# Design review: a minibinder for a Tumebacillus phosphoribosyltransferase domain

The target is a phosphoribosyltransferase domain-containing protein from Tumebacillus, possibly a single domain of it.

Target sequence: MPEPDICSDCSWRKERFFHRALSFGPYDGRLKDAILKLKEERQLELLPLLVDCLTEAYATHLFDTHIDCLVPVPMAADKERARGFNQAERLAQGLSERIGLPVVPGLVWQGSSRSQVSRGRSMRLASMENSVALSKTAGSDLDGMTVCLIDDVYTTGATVNACAKKLHSAGVRAVYVLTAAR

Starting minibinder, 67 residues: QLNVEAAFEYAKDPNSRLAYILSIILEKIVRVEEAGSSPEAQAELADLRAKAAKLLEMVKEEQRRAN

The two are predicted to dock like this:
Amino acid sequence: MPEPDICSDCSWRKERFFHRALSFGPYDGRLKDAILKLKEERQLELLPLLVDCLTEAYATHLFDTHIDCLVPVPMAADKERARGFNQAERLAQGLSERIGLPVVPGLVWQGSSRSQVSRGRSMRLASMENSVALSKTAGSDLDGMTVCLIDDVYTTGATVNACAKKLHSAGVRAVYVLTAAR
Amino acid sequence: QLNVEAAFEYAKDPNSRLAYILSIILEKIVRVEEAGSSPEAQAELADLRAKAAKLLEMVKEEQRRAN
Repeated sequence: MPEPDICSDCSWRKERFFHRALSFGPYDGRLKDAILKLKEERQLELLPLLVDCLTEAYATHLFDTHIDCLVPVPMAADKERARGFNQAERLAQGLSERIGLPVVPGLVWQGSSRSQVSRGRSMRLASMENSVALSKTAGSDLDGMTVCLIDDVYTTGATVNACAKKLHSAGVRAVYVLTAAR
Repeated sequence: QLNVEAAFEYAKDPNSRLAYILSIILEKIVRVEEAGSSPEAQAELADLRAKAAKLLEMVKEEQRRAN
């Protein structure tokens, strides 16, 4: 029986809220180097290369899937200030220009990346799940839609699963995940 | 059976998103063919050719509706 792709080591495996997670290629070699240079060295000229990767992944995996919009994975505001941009948002915008799907910034990050749940140290893993919220202005635009979450790398799937859970609370019909690497 | 050269003619419309997506898949078929003939490459080619054939029919239907 066909099943959506799932990471074998994912700690969130108890309940999954996205249908499939699809990527251009493995997180190694030249692809990993390009992603790190974009994120850590702010080499913005690498954005078109990574958008090319996402566009190929979209074409090969999702061309016959009905997708209404692209939703970037949010970034904590302090991280975005330090980095100067949200790479997932830039990638979603680049992909949108290529394939014509709108970008809906329907998710926001709650709190800072260095915040901990103030009520208990052992709740650190649980607070990661609660770090994402619906945008109060854009979240209602997603009701009934099939959406594609955009990020640069899929690792354990914990972040994208938290995003997908929030999107379903907004009435989203189905969630796909598209990343450059995994 | 997909004719890649003929399919490229349908992929030339600069204003068609479907034609653009078709061009991406056709270019990937060419790259995988040039990389060799391993069993893995042959399986990937079969999958890509099926996708390209489906997308080509969608482009043809789009063009028929436009005329």

The site comprises two helical stretches of the target, Thr55 to His61 and Arg98 to Ile99, with the loop residues Phe63, Asp64, Gly100 and Leu101. The binder meets it with helices 2 and 3. All structures and outcomes here are computed predictions, untested by experiment.

Each candidate is made from and compared with the reference, the best design so far.

## 1. R17V, I25R, K54A

In the starting binder, Arg17 touches target Ile99 and Gly100, Ile25 rests on target Ala59, and Lys54 meets target Phe63 and forms a salt bridge with Asp64. The candidate scores far below the reference and has no reliable pose. Lost polar bonds or a charge on a nonpolar patch could be responsible.

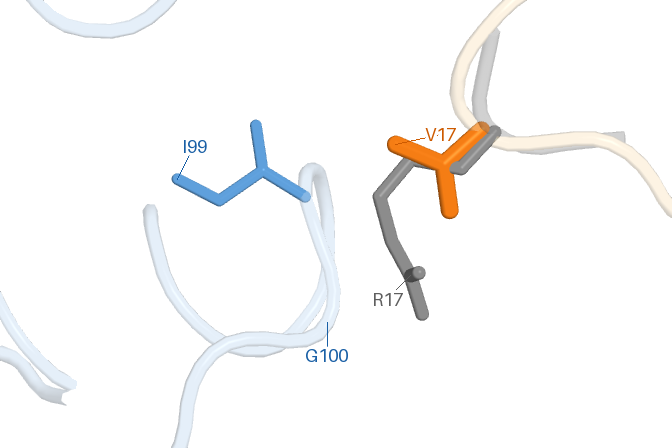
R17V overlaid on the earlier pose near target Ile99 and Gly100, with the old side chain gray, the new orange and target residues blue. Throughout, dashed lines are the polar contacts of just the one model drawn; the discussion ignores those that don't recur across predictions.

## 2. L55A

Binder Leu55, in helix 3, lies against target Phe63. With alanine, the modelled interaction gets much stronger, and this becomes the reference. Ala55 still touches the ring, while binder Ile25 gains target Phe63, binder Met58 gains target Asp64, and binder Arg17 loses its packing against target Gly100. The smaller side chain probably lets both helices settle around Phe63.

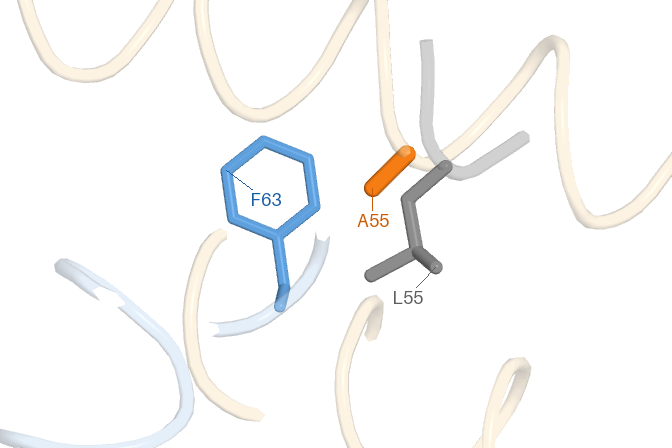
L55A beside target Phe63.

## 3. K54Q

Binder Lys54 touches target Phe63 and pairs with Asp64. Glutamine is predicted to impair binding. It keeps the ring contact but replaces the salt bridge with a hydrogen bond, suggesting that the positive charge matters.

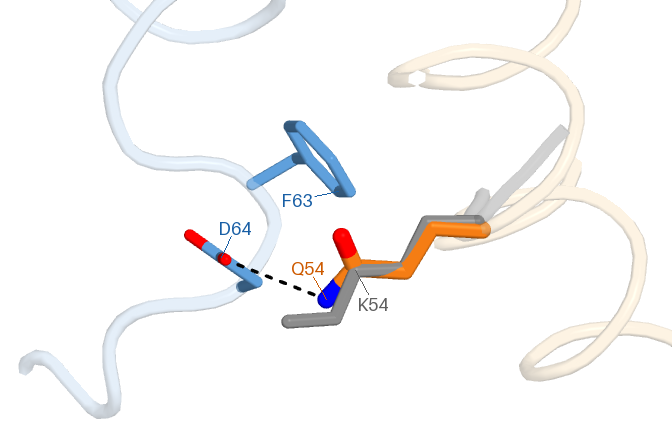
K54Q beside target Phe63 and Asp64.

## 4. I24M

On binder helix 2, Ile24 contacts target Glu56 and Ala59. The methionine candidate scores below the reference. Met24 additionally reaches target Thr55, and binder Leu48 gains target Thr60, but binder Met58 loses target Asp64. The longer, more flexible chain may shift the fit unfavorably despite its extra reach.

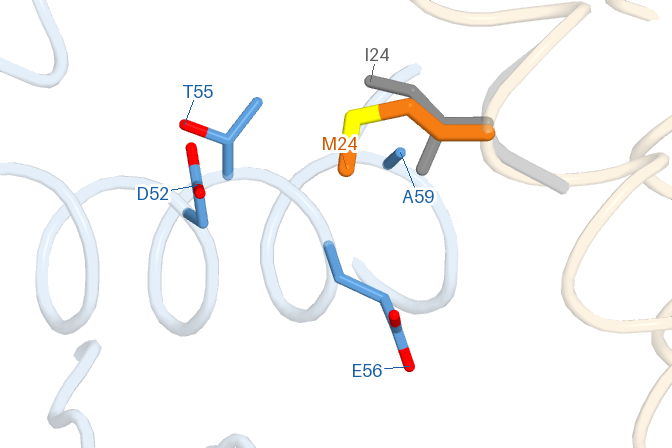
I24M among target Asp52, Thr55, Glu56 and Ala59.

## 5. I21V, A53E, A55L

Binder Ile21 sits against target Tyr58, Ala59 and Phe63; binder Ala55 shares Phe63, and Ala53 has no lasting target contact. The modelled interaction gets much weaker, with no dependable placement. Restoring Leu55 reverses a favorable mutation and valine shortens a central side chain, so either may contribute.

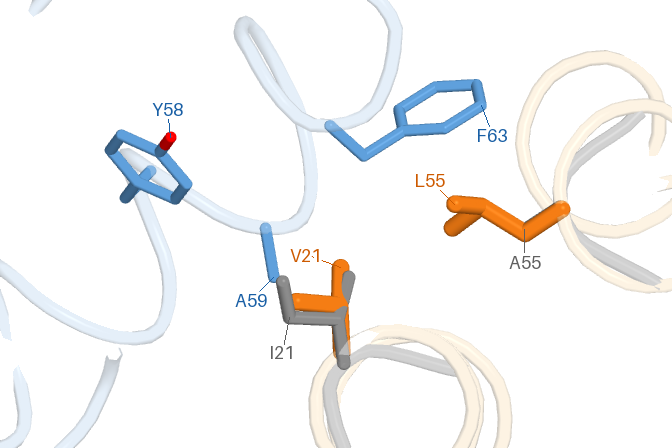
I21V and A55L overlaid on the earlier pose near target Tyr58, Ala59 and Phe63.

## 6. F8M

Phe8, in binder helix 1, makes no persistent contact with the target. Methionine is predicted to improve binding, and F8M joins L55A in the reference. Met8 also stays off the interface, so the contacts do not explain the gain.

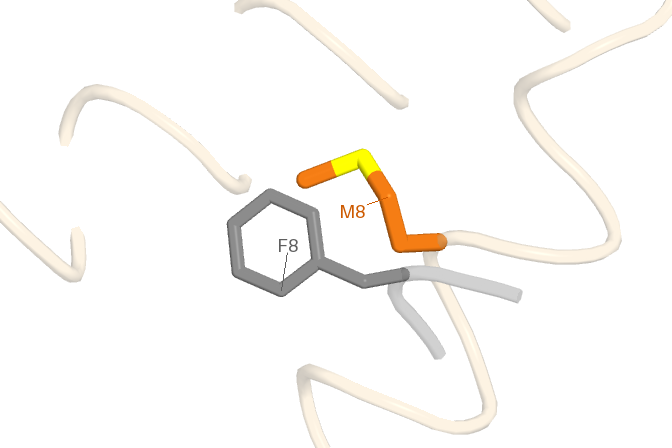
F8M, with no target residue near enough to draw.

## 7. I21F, I24T, R31Y

Binder Ile21 and Ile24 flank target Ala59, while binder Arg31 forms a salt bridge with target Glu56. This combination is far inferior by the score and yields no trustworthy pose. It adds bulk, trims nonpolar surface and removes a charge pair, effects that cannot be separated here.

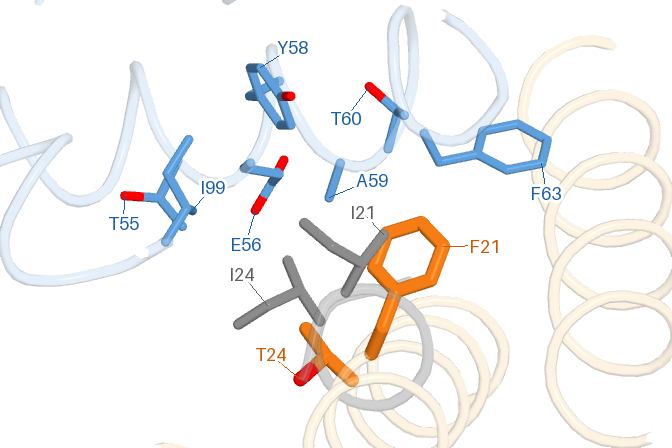
I21F and I24T overlaid on the earlier pose near target Glu56, Tyr58, Ala59 and Phe63.

## 8. R17H, I21Q, I24L

Binder Arg17 hydrogen-bonds to the backbone of target Ile99 and Gly100, while the two isoleucines cover the target helix around Ala59. The mutations are predicted to impair binding severely, leaving the binder's position uncertain. Polar glutamine in a hydrophobic patch is one plausible cause.

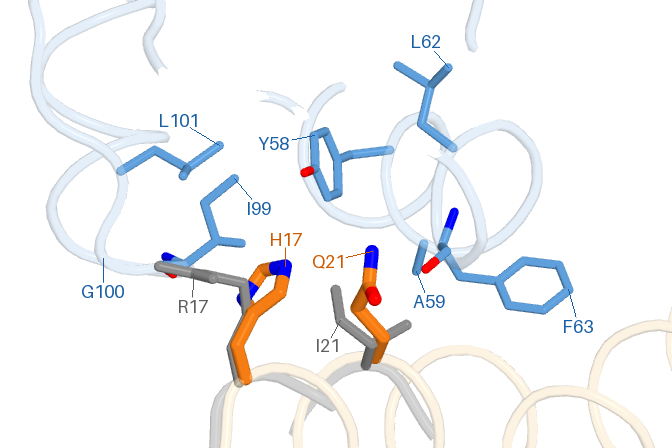
I21Q and R17H overlaid on the earlier pose near target Tyr58, Phe63, Ile99 and Gly100.

## 9. I21F

Only binder Ile21 changes, at its contact with target Tyr58, Ala59 and Phe63. The candidate scores far below the reference, and no reliable pose emerges. In this sequence background, the rigid ring may be harder to accommodate than isoleucine.

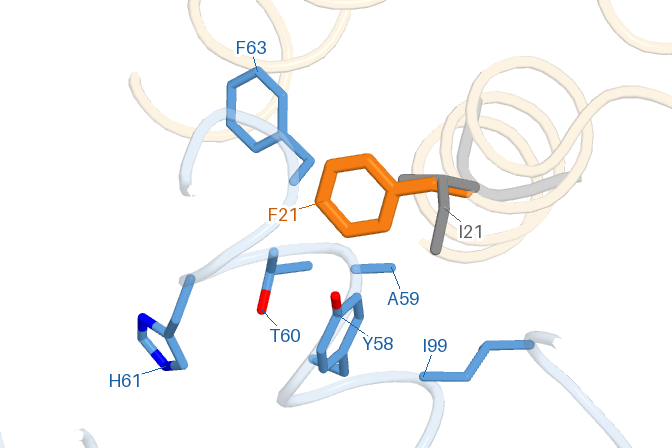
I21F overlaid on the earlier pose near target Tyr58, Ala59, Phe63 and Ile99.

## 10. I21R, K54R, A55M

All three original binder residues touch target Phe63, and Lys54 also pairs with target Asp64. The modelled interaction becomes far weaker, without a settled pose. Arg54 preserves the charge, so burying Arg21 or crowding position 55 seems the likelier problem.

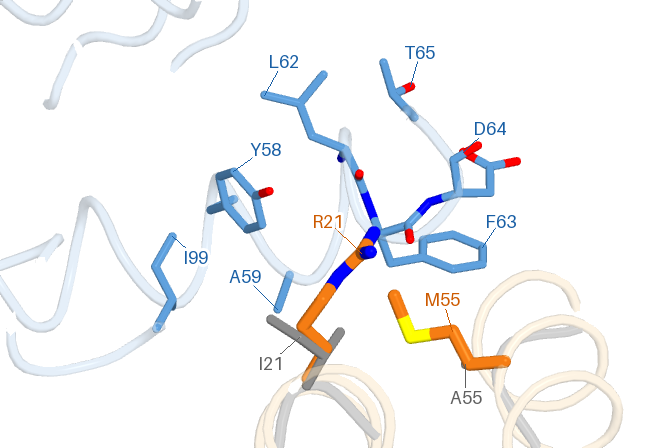
I21R and A55M overlaid on the earlier pose near target Tyr58, Ala59, Phe63 and Asp64.

## 11. R17H

Binder Arg17 bonds to the target backbone at Ile99 and Gly100 and lies against Ile99 and Leu101. Histidine is inferior by the score. It bonds instead to the backbone of target Arg98 and touches Ile99 and Gly100. Binder Leu48 gains target Thr60 while binder Met58 loses target Asp64, suggesting that the shorter side chain shifts the interface.

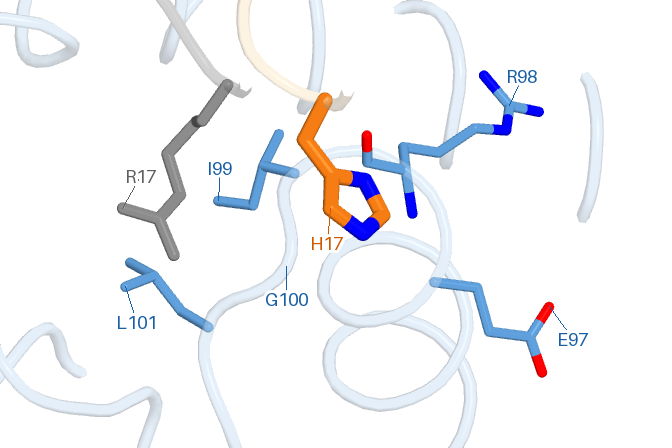
R17H beside target Arg98, Ile99, Gly100 and Leu101.

## 12. Y20V

Binder Tyr20 lies across target Thr55, Arg98 and Ile99. Valine scores about level with the reference, which is retained. Val20 only grazes target Arg98, and binder Ile25 loses target Phe63, so the tyrosine's contacts appear to contribute little.

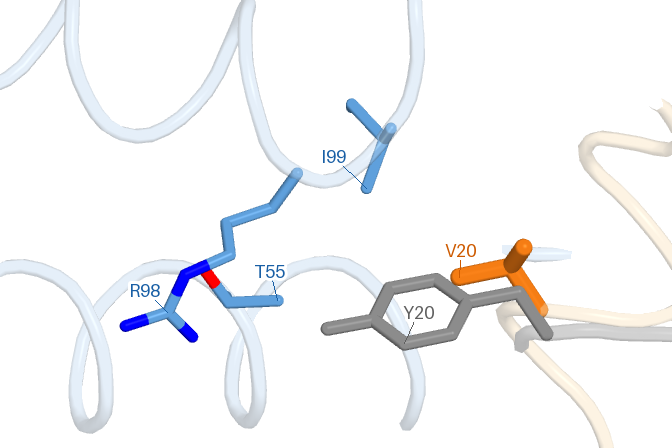
Y20V beside target Thr55, Arg98 and Ile99.

## 13. I24H, K51S, A55V

Binder Ile24 meets target Glu56 and Ala59, binder Lys51 hydrogen-bonds to the backbone of target Thr60, and binder Ala55 touches target Phe63. Together the mutations are predicted to impair binding greatly, and the pose is uncertain. Serine may be too short for the backbone bond, while histidine and valine may crowd the interface.

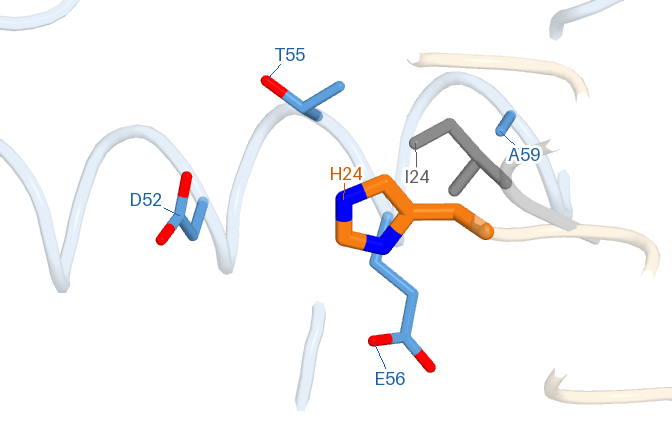
I24H near target Asp52, Thr55, Glu56 and Ala59.

## 14. E5K, I21F, S23R

Binder Glu5 (helix 1) and Ser23 (helix 2) have no stable target contacts, whereas Ile21 touches target Tyr58, Ala59 and Phe63. The candidate scores above the reference and replaces it, carrying all three mutations forward. Phe21 keeps those contacts and adds target Ile99. Binder Ile25 gains target Thr60, and binder Arg17 stops packing against Ile99.

Because I21F alone scores poorly, E5K, S23R or both apparently make the ring acceptable. Neither new residue steadily touches the target. Their positive charge might suit a site containing Glu56 and Asp64, but the contacts do not establish a cause.

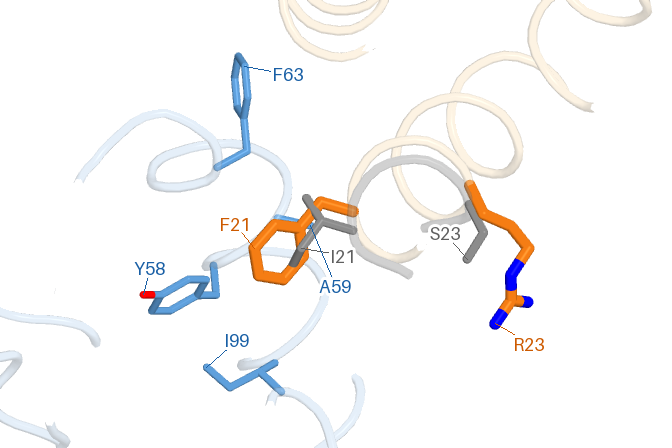
I21F and S23R with target Tyr58, Ala59, Phe63 and Ile99.

## 15. Y20L

Binder Tyr20 now rests on target Thr55 and Arg98. Leucine leaves predicted binding essentially unchanged and is not carried forward. It touches target Ile99 instead, again suggesting a tolerant position.

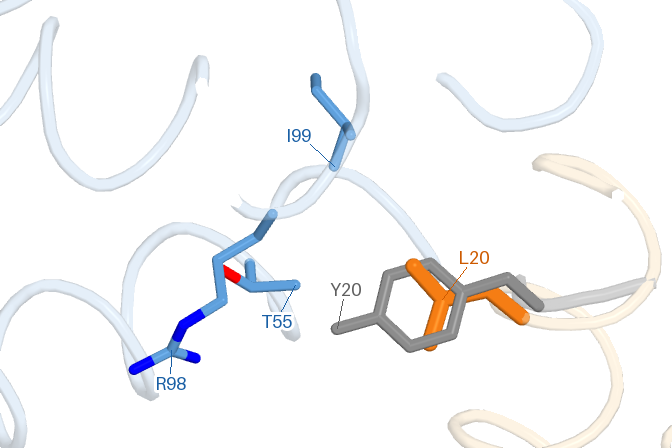
Y20L beside target Thr55, Arg98 and Ile99.

## 16. R17I

Binder Arg17 bonds to the backbone of target Ile99 and contacts Leu101. With isoleucine, the modelled interaction gets much weaker. The binder adopts a different pose, with Ile17 against target Asp33, Ala34 and Lys37. Isoleucine's side chain cannot hydrogen-bond, so the mutation probably removes an anchor.

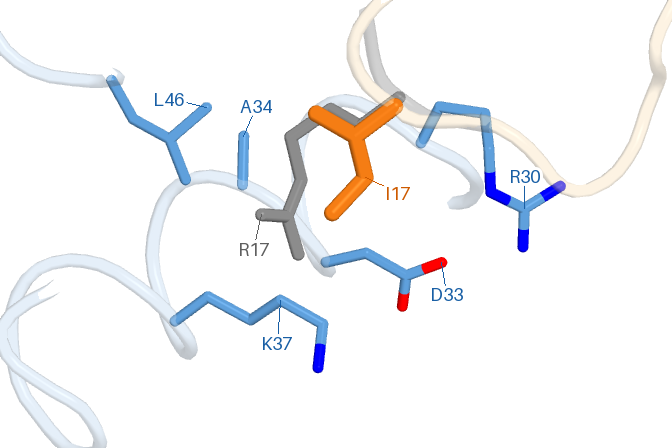
R17I near target Asp33, Ala34 and Lys37, with the old binder overlaid on the new pose.

## 17. R31P

Arg31, on binder helix 2, forms a salt bridge with target Glu56. Proline scores below the reference. It makes no lasting target contact, and the cost may reflect both the lost charge pair and proline's tendency to disrupt helices.

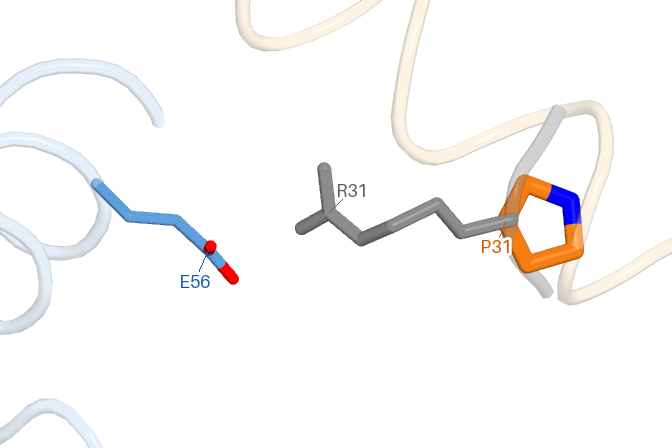
R31P near target Glu56.

## The final design and what the target wants

The best design is candidate 14, which carries E5K, F8M, I21F, S23R and L55A. It scores far above the start, and its interface is predicted with confidence.

Final sequence: QLNVKAAMEYAKDPNSRLAYFLRIILEKIVRVEEAGSSPEAQAELADLRAKAAKALEMVKEEQRRAN

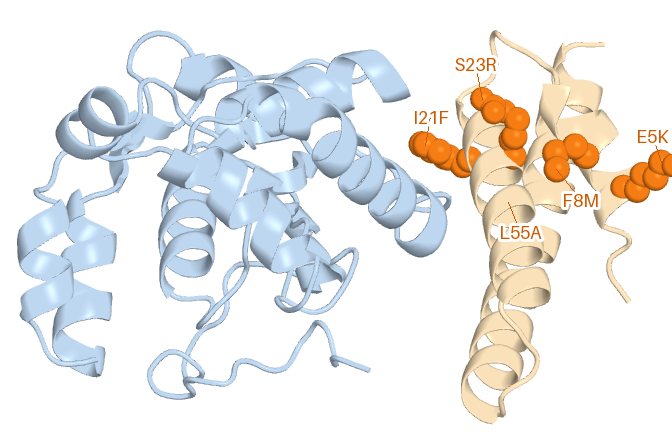
The final complex, with the target pale blue, the binder pale orange and side chains that differ from the start as orange spheres.

The predictions favor a hydrophobic center, with binder positions 21, 24 and 25 covering target Ala59 and its neighbors. Isoleucine is preferred to methionine at 24 and is retained at 25. Position 21 takes isoleucine, or phenylalanine when accompanied by Lys5 and Arg23. At 55, facing target Phe63, small alanine is strongly favored over leucine.

Around this center, the predictions favor long, positive binder side chains: Arg17 for the backbone of target Ile99, Lys54 for target Asp64, and Arg31 for target Glu56. Binder Lys28 also pairs with Glu56, and binder Lys51 bonds to the backbone of target Thr60, though neither lysine is tested alone. Binder position 20 tolerates valine or leucine, and Met8 is favored for reasons the contacts do not show.

The predictions argue against shortening Arg17, neutralizing Lys54, enlarging Ala55 or placing proline at 31. Polar or charged residues in the hydrophobic center also look unfavorable, although that evidence comes only from combined mutations.